# Tuning a minibinder against a DUF2750 protein

The target is a DUF2750 domain-containing protein from Bacteroidota.

Target sequence: METNAFERFIKDVVANEKVWLLQATDGMFAMLESDDRRSYLAAWDRQEDAQAALSDEWEDYSVVEMDLKEWIHWLNEMQEDGAWIGISPDSEGKVLPFEASALLQLLIFEKKDQKTMGDL

Starting binder: SKIYTYEYQLPDDVLPDEAVAILYDGEVFTVVGNTIEGNIVIVLVPESFGLEEGKEYLLIILVEGKQYDKKKGKYVERNLKYEANLLKSDFTPN

In silico complex, binder last:
């Protein structure tokens, strides 16, 4: 069970206020297809993990940083389309998949939680 | 239309205002429905979700509300997270 790995992703993305993606020169973001035939937007909490993915299946992509506010706005749009997010894909393309709405709710909650803890 | 429900009892000192329920089926995290009755979060899972016998689910409940703070002697705002491991048999069909 990889639930601890998603907890790291959520906490780090909120604390650092950024997420890492891969983008091609035509502006398209890196997607992967898993065994269930769904396409997942790939996202990482760490730059070095996204960079490592370039040496595998996305060598013609660039690592890009997106601030959390912008990414939350994009997740809001993606949830309306029923899109899927795969966080922290490994070198074999294994991801922890989320409905965009589920990931959005976890991020919003963590953002509020970290703000509340800081105010105490 | 058939709905499966699960009643998650919050601690007696919690007054929930809003909740979000997320269900993980071992493959994907999905938002499912909920409603609040007192200090119980009633999780609502549609038949289309496809609960399977013998399969283990992780329920995550995110609560915004108030909790009694004994040190301050009053209810204060809290963001609370709860988890439960469930089988299909833990849900009630309706």
């Amino acid at each position: 069970m990889e639930t601890n790995a998603f907890e790291r992703f959520i906490k780090d993305v909120v604390a650092n206020e950024k997420v890492w993606l891969l983008q091609a020169t035509d502006g398209m973001f890196a997607m992967l297809e898993s065994d269930d035939r769904r396409s997942y937007l790939a996202a990482w909490d760490r730059q070095e993990d996204a960079q490592a993915a370039l040496s595998d299946e996305w060598e013609d992509y660039s690592v890009v940083e997106m601030d959390l506010k912008e990414w939350i706005h994009w997740l809001n749009e993606m949830q309306e389309d029923g899109a899927w997010i795969g966080i922290s894909p490994d070198s074999e393309g294994k991801v922890l998949p989320f409905e965009a709405s589920a990931l959005l709710q976890l991020l919003i909650f963590e953002k509020k939680d970290q703000k509340t803890m800081g105010d105490l | 239309s058939k709905i499966y429900t699960y009643e998650y009892q919050l601690p007696d000192d919690v007054l929930p205002d809003e909740a979000v329920a997320i269900l993980y089926d071992g493959e994907v995290f999905t938002v499912v429905g909920n409603t609040i009755e007192g200090n119980i979060v009633i999780v609502l899972v549609p038949e289309s979700f496809g609960l399977e016998e013998g399969k283990e689910y992780l329920l995550i409940i995110l609560v915004e509300g108030k909790q009694y703070d004994k040190k301050k002697g009053k209810y204060v705002e809290r963001n609370l997270k709860y988890e439960a491991n469930l089988l299909k048999s833990d849900f009630t069909p309706n």

Nothing here was measured in an experiment: all structures and binding effects are computational predictions.

## Round 1: Ile22→Phe

Will Ile22→Phe let the binder engage the target more strongly? In the starting design, our template, Ile22 sits on strand 2 against the target's helical residues Ala102 and Leu106.

Result: No, predicted binding is far weaker.

The variant has no reliable bound arrangement, so its contacts are unknown. A rigid ring may be too bulky for the space isoleucine fills.

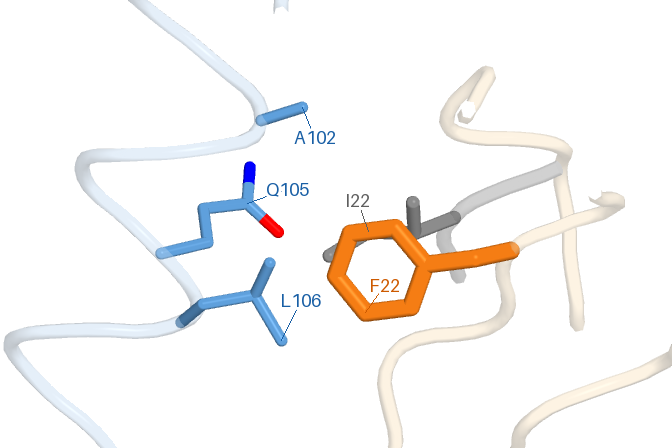
Ile22→Phe near Ala102, Gln105 and Leu106, with the old side chain gray, the new one orange and target residues blue. Throughout, dashed lines are the polar contacts of just the one model drawn; the text follows the consensus of the predictions, so the two can differ.

## Round 2: Lys81→Met

Should Lys81→Met be avoided? The binder's Lys81, on strand 7, rests against target Phe109.

Result: Not necessarily; it is predicted to be neutral, and the template keeps lysine.

Methionine also touches Phe109. This contact probably needs a long, greasy chain more than a charged tip.

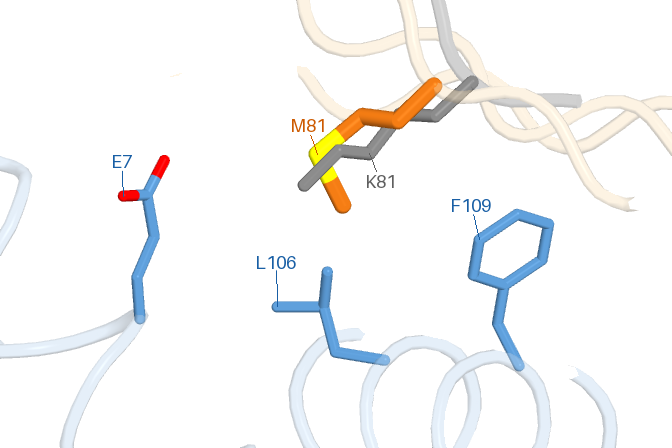
Lys81→Met with target Glu7, Leu106 and Phe109.

## Round 3: Glu7→Pro

What does Glu7→Pro do to binding? This is the binder's Glu7, on strand 1, which has no lasting contact with the target.

Result: Computed binding is essentially unaltered, and the template stays.

Proline makes no lasting contact either. It often disrupts strands, but seems tolerated at this spot away from the interface.

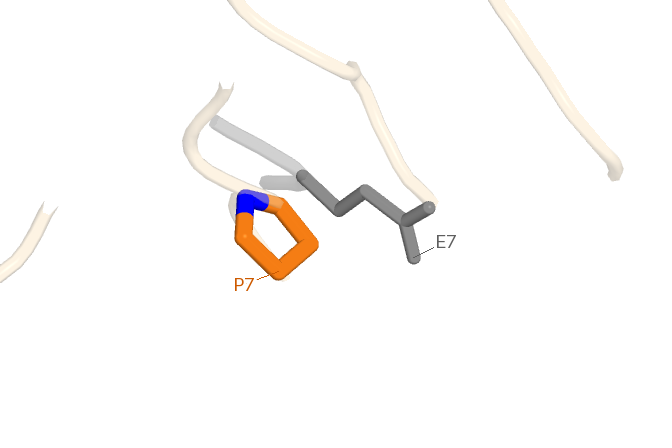
The binder's Glu7→Pro, with no target residue near enough to draw.

## Round 4: Leu62→Phe

True or false: compared with the template, Leu62→Phe changes binding very little? The binder's Leu62, on strand 6, nestles against target Leu106 and Phe109.

Result: False; predicted binding deteriorates sharply.

No convincing complex emerges. Both side chains are hydrophobic, so the likely problem is shape: the larger, flat ring may crowd the target's helix.

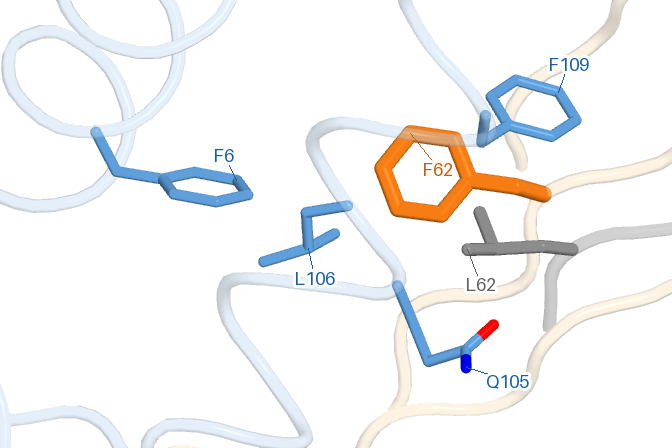
Leu62→Phe with target Phe6, Gln105, Leu106 and Phe109.

## Round 5: Asn79→Thr

Is the Asn79→Thr variant likely to gain or lose predicted affinity? The binder's Asn79, on strand 7, touches target Phe109.

Result: Likely neither; predicted affinity holds, and the template is unchanged.

Threonine keeps that contact and hydrogen-bonds to target Asp113, while binder Val31 loses a backbone hydrogen bond to target Glu99. The changes may cancel, or exposed hydrogen bonds may be worth little when water competes for them.

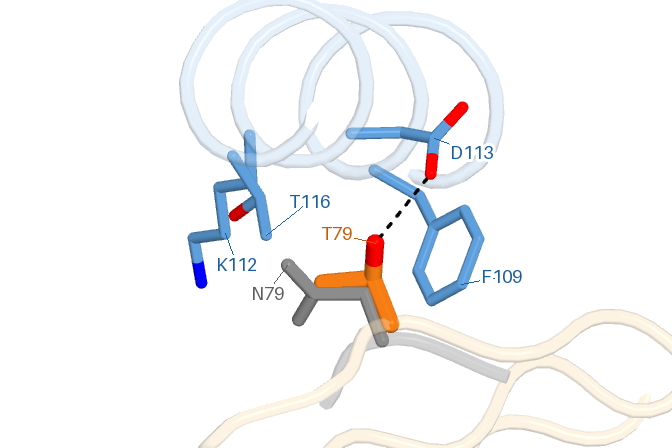
Asn79→Thr with target Phe109, Lys112, Asp113 and Thr116.

## Round 6: Glu64→Ala

How does Glu64→Ala affect recognition of the target? The binder's Glu64, on strand 6, lies against target Lys112 and forms a salt bridge with it.

Result: Recognition is predicted to suffer, so glutamate stays.

Alanine, short and uncharged, no longer holds on to the target. The loss of charge pairing and packing together probably explains the drop.

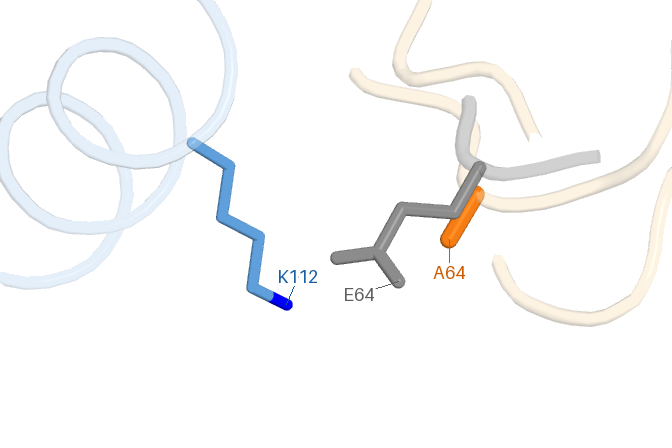
Glu64→Ala beside target Lys112.

## Round 7: Val31→Tyr

Will Val31→Tyr give the binder a firmer grip? Val31, on strand 3, touches target Ser101 and Ala102, and its backbone hydrogen-bonds to target Glu99.

Result: No, the modelled grip is weaker.

Tyrosine retains all of this and also reaches target Gln105, so the contacts don't explain the decline. Its ring may fit awkwardly so close to the helix.

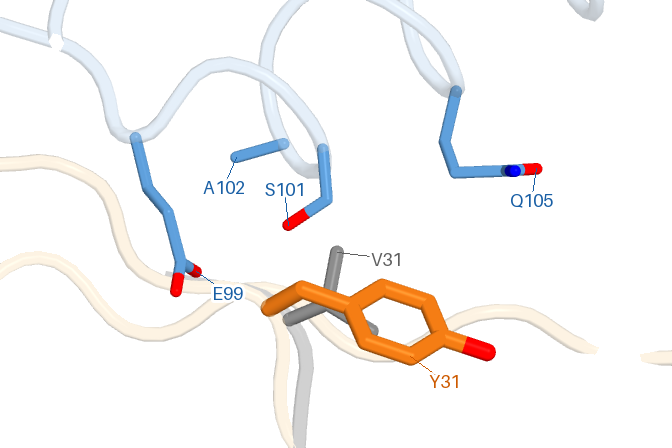
Val31→Tyr with target Glu99, Ser101, Ala102 and Gln105.

## Round 8: Glu83→Asp

Is Glu83→Asp a mutation to avoid? The binder's Glu83, on strand 7, sits near another negative charge, the target's Glu7.

Result: Not necessarily; predicted binding is about the same, and the template keeps glutamate.

The shorter aspartate withdraws from target Glu7 and finds no steady partner. Easing that repulsion alone apparently buys little.

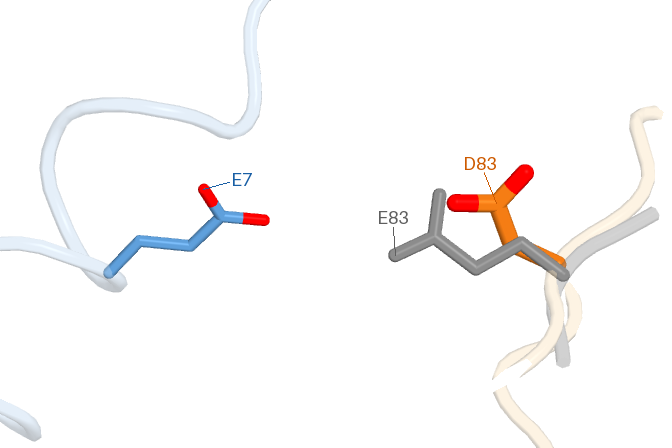
Glu83→Asp near the target's Glu7.

## Round 9: Leu62→Val

How would you characterise the effect of Leu62→Val? The template's leucine bridges target Leu106 and Phe109.

Result: Unfavorable; computed binding suffers, though less than with phenylalanine.

Valine touches Phe109 but misses Leu106, and binder Glu64 stops packing against target Lys112. With both a larger and a smaller hydrophobic residue falling short, this site seems to need a close fit.

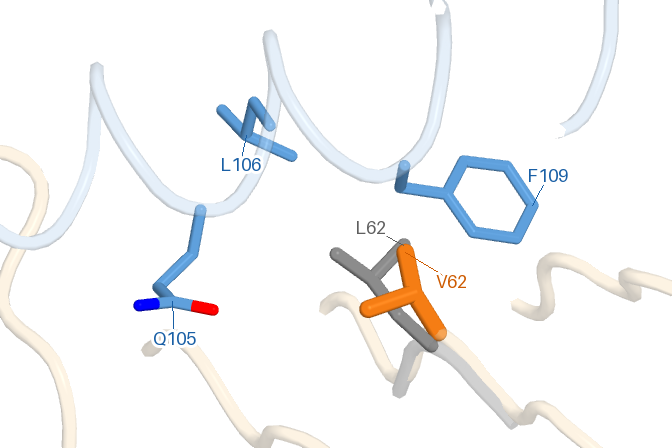
Leu62→Val with target Gln105, Leu106 and Phe109.

## Round 10: Tyr24→Lys

True or false: Tyr24→Lys makes little difference to binding? The binder's Tyr24, on strand 2, leans on Leu96 in a target strand.

Result: False; predicted binding falls steeply.

The binder has no dependable placement on the target. A flexible, charged chain is probably a poor substitute for a ring beside leucine, and tyrosine may also brace the binder's own sheet.

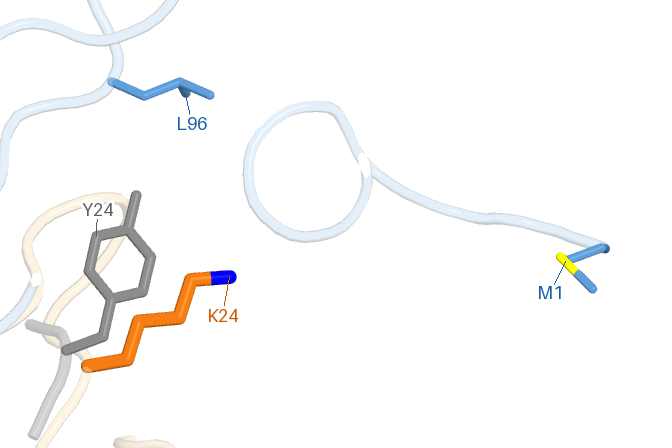
Tyr24→Lys with target Met1 and Leu96.

## Round 11: Phe29→His

Is the Phe29→His variant predicted to gain or lose affinity? The binder's Phe29, on strand 3, packs against target Phe6, Leu96 and Phe98, while its backbone pairs with those of target Pro97 and Glu99.

Result: Its predicted affinity drops greatly.

Histidine preserves the backbone pairing and the Phe98 contact but loses Phe6 and Leu96. Binder Val31's hydrogen bond to Glu99 also disappears. The smaller, more polar ring seems ill suited to this oily patch, and backbone pairing evidently cannot compensate.

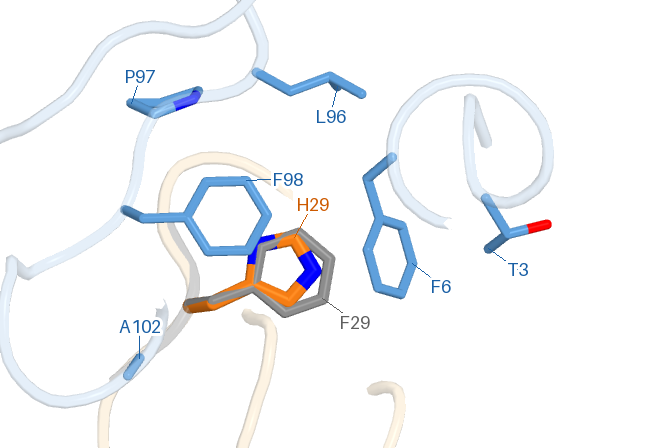
Phe29→His with target Thr3, Phe6, Leu96, Pro97, Phe98 and Ala102.

## Round 12: Leu62→Lys

What does Leu62→Lys mean for how well the binder recognises its target? The leucine being replaced still lies against target Leu106 and Phe109.

Result: Predicted recognition suffers badly, so leucine remains.

No trustworthy bound structure is found. Lysine would presumably bury a charge against nonpolar side chains. Taken together, the variants here suggest that both shape and hydrophobicity matter.

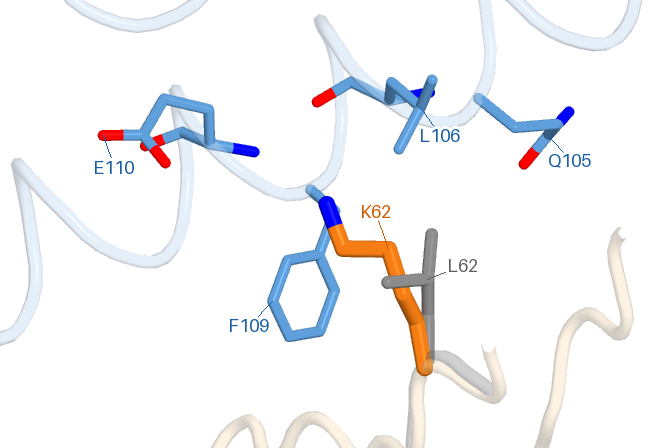
Leu62→Lys, laid onto the template's pose, with target Gln105, Leu106, Phe109 and Glu110.

## Round 13: Val28→Thr

Will Val28→Thr strengthen the binder's hold? Val28, in the loop before strand 3, touches target Trp84, Pro97 and Phe98.

Result: No, the hold is predicted to weaken.

Threonine keeps Trp84 and Phe98 but loses Pro97. It is nearly valine's shape, with a hydroxyl replacing a methyl, so polarity is the likely cost among these nonpolar rings.

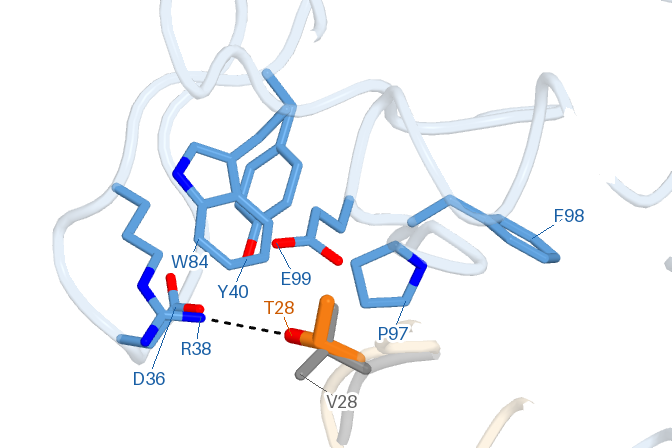
Val28→Thr with nearby target residues, including Trp84, Pro97 and Phe98.

## Round 14: Leu58→Phe

Should we steer clear of Leu58→Phe? The binder's Leu58, on strand 6, only grazes Thr3 near the target's N-terminus.

Result: No, it boosts predicted binding, and this variant becomes the template.

Phenylalanine settles against target Met1 and Thr3. The same swap fared poorly at position 62, where leucine already made good contact. Here there seems to be a gap for the ring to fill.

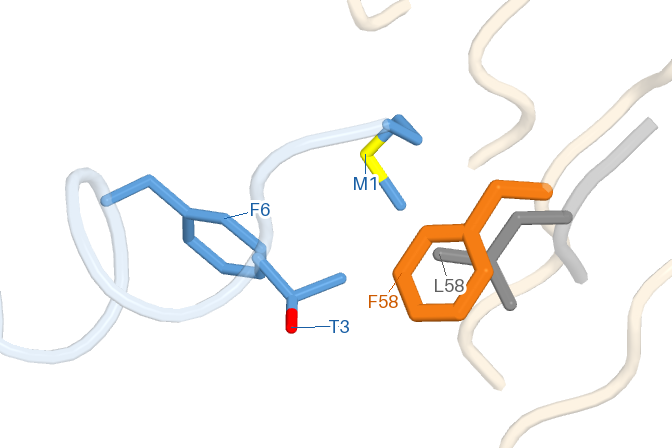
Leu58→Phe with target Met1, Thr3 and Phe6.

## Round 15: Asn79→Phe

What is the effect of Asn79→Phe on the template that now carries Phe58? The binder's asparagine touches only target Phe109.

Result: Favorable; computed binding improves, and Phe79 joins the template.

The ring extends along the target's helix, meeting Phe109, Lys112, Asp113 and Thr116. Binder Val28 gains contact with target Glu99, while Val31 loses its hydrogen bond to that residue. Threonine at 79 lost the same bond and came out even, which suggests that broad packing is what pays here.

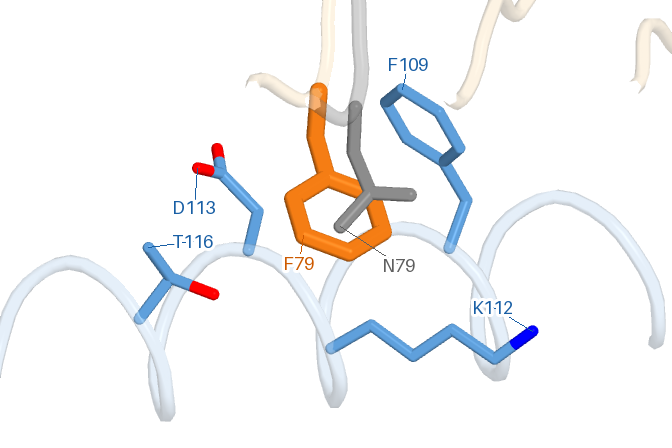
Asn79→Phe with target Phe109, Lys112, Asp113 and Thr116.

## Round 16: Glu83→Phe

True or false: against the template with Phe58 and Phe79, Glu83→Phe barely changes binding? The binder's Glu83 still sits near the like-charged target Glu7.

Result: False; predicted binding improves, and Phe83 is carried forward.

Phenylalanine removes the charge and rests on target Thr3. Binder Lys81 also regains contact with target Phe109, though it now approaches the positive Lys11 of the target. Since aspartate eased the repulsion without benefit, the added packing probably matters more.

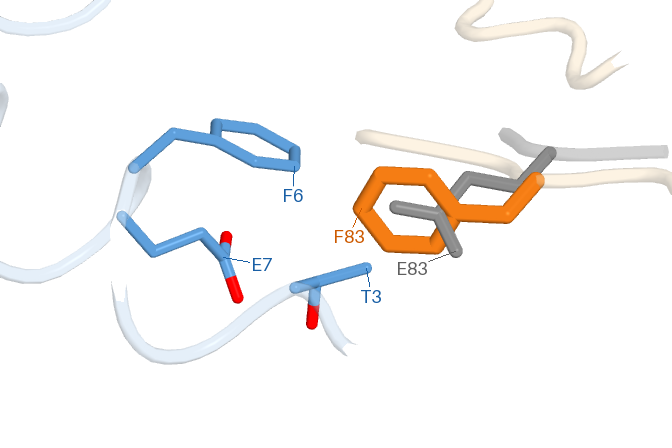
Glu83→Phe with target Thr3, Phe6 and Glu7.

## Round 17: Lys81→Arg

Is Lys81→Arg likely to gain or lose predicted affinity? In the current template, Lys81 touches target Phe109, forms a salt bridge with target Glu7 and lies near target Lys11.

Result: Likely neither; modelled affinity holds, so lysine stays.

Arginine trades Glu7 for salt bridges with target Glu110 and Asp113, remaining on Phe109 and near Lys11. Methionine was also neutral in the starting design, so charge pairing here seems to add little.

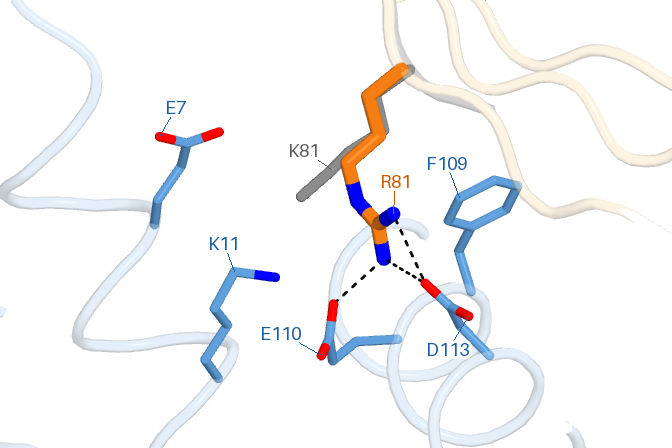
Lys81→Arg with target Glu7, Lys11, Phe109, Glu110 and Asp113.

## What this target wants from a binder

The best design comes from round 16 and combines Leu58→Phe, Asn79→Phe and Glu83→Phe. It is predicted to bind far better than the starting design, with a confidently modelled interface.

Final binder: SKIYTYEYQLPDDVLPDEAVAILYDGEVFTVVGNTIEGNIVIVLVPESFGLEEGKEYFLIILVEGKQYDKKKGKYVERFLKYFANLLKSDFTPN

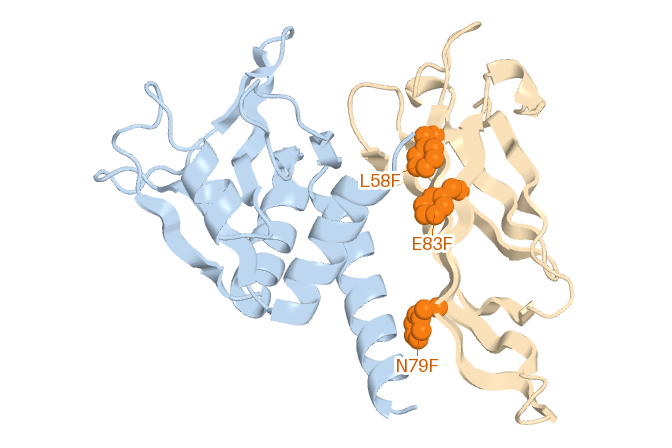
The final complex, with the target pale blue, the binder pale orange and side chains that differ from the start as orange spheres.

The predictions favor a closely fitted hydrophobic center. Binder Ile22 and Leu62 supply medium-sized aliphatic chains against target Ala102, Leu106 and Phe109, while compact Val31 suits Ser101 and Ala102. Binder Phe29 pairs its backbone with the target's strand and covers Leu96 and Phe98, with nonpolar Val28 beside it against Trp84 and Pro97. The aromatic binder Tyr24, which touches target Met1 in the final model, is also worth keeping.

Around that center, the predictions favor rings where contact was sparse: binder Phe58 against target Met1, Thr3 and Phe6, Phe83 against Thr3, and Phe79 along the helix from Phe109 to Thr116. Among charged binder residues, Glu64 earns its place opposite target Lys112, whereas position 81 accepts any of the long side chains tried.

The changes they disfavor are bulky rings at binder positions 22, 31 and 62, shorter side chains at 62 and 64, and added polarity or charge at 24, 28, 29 and 62.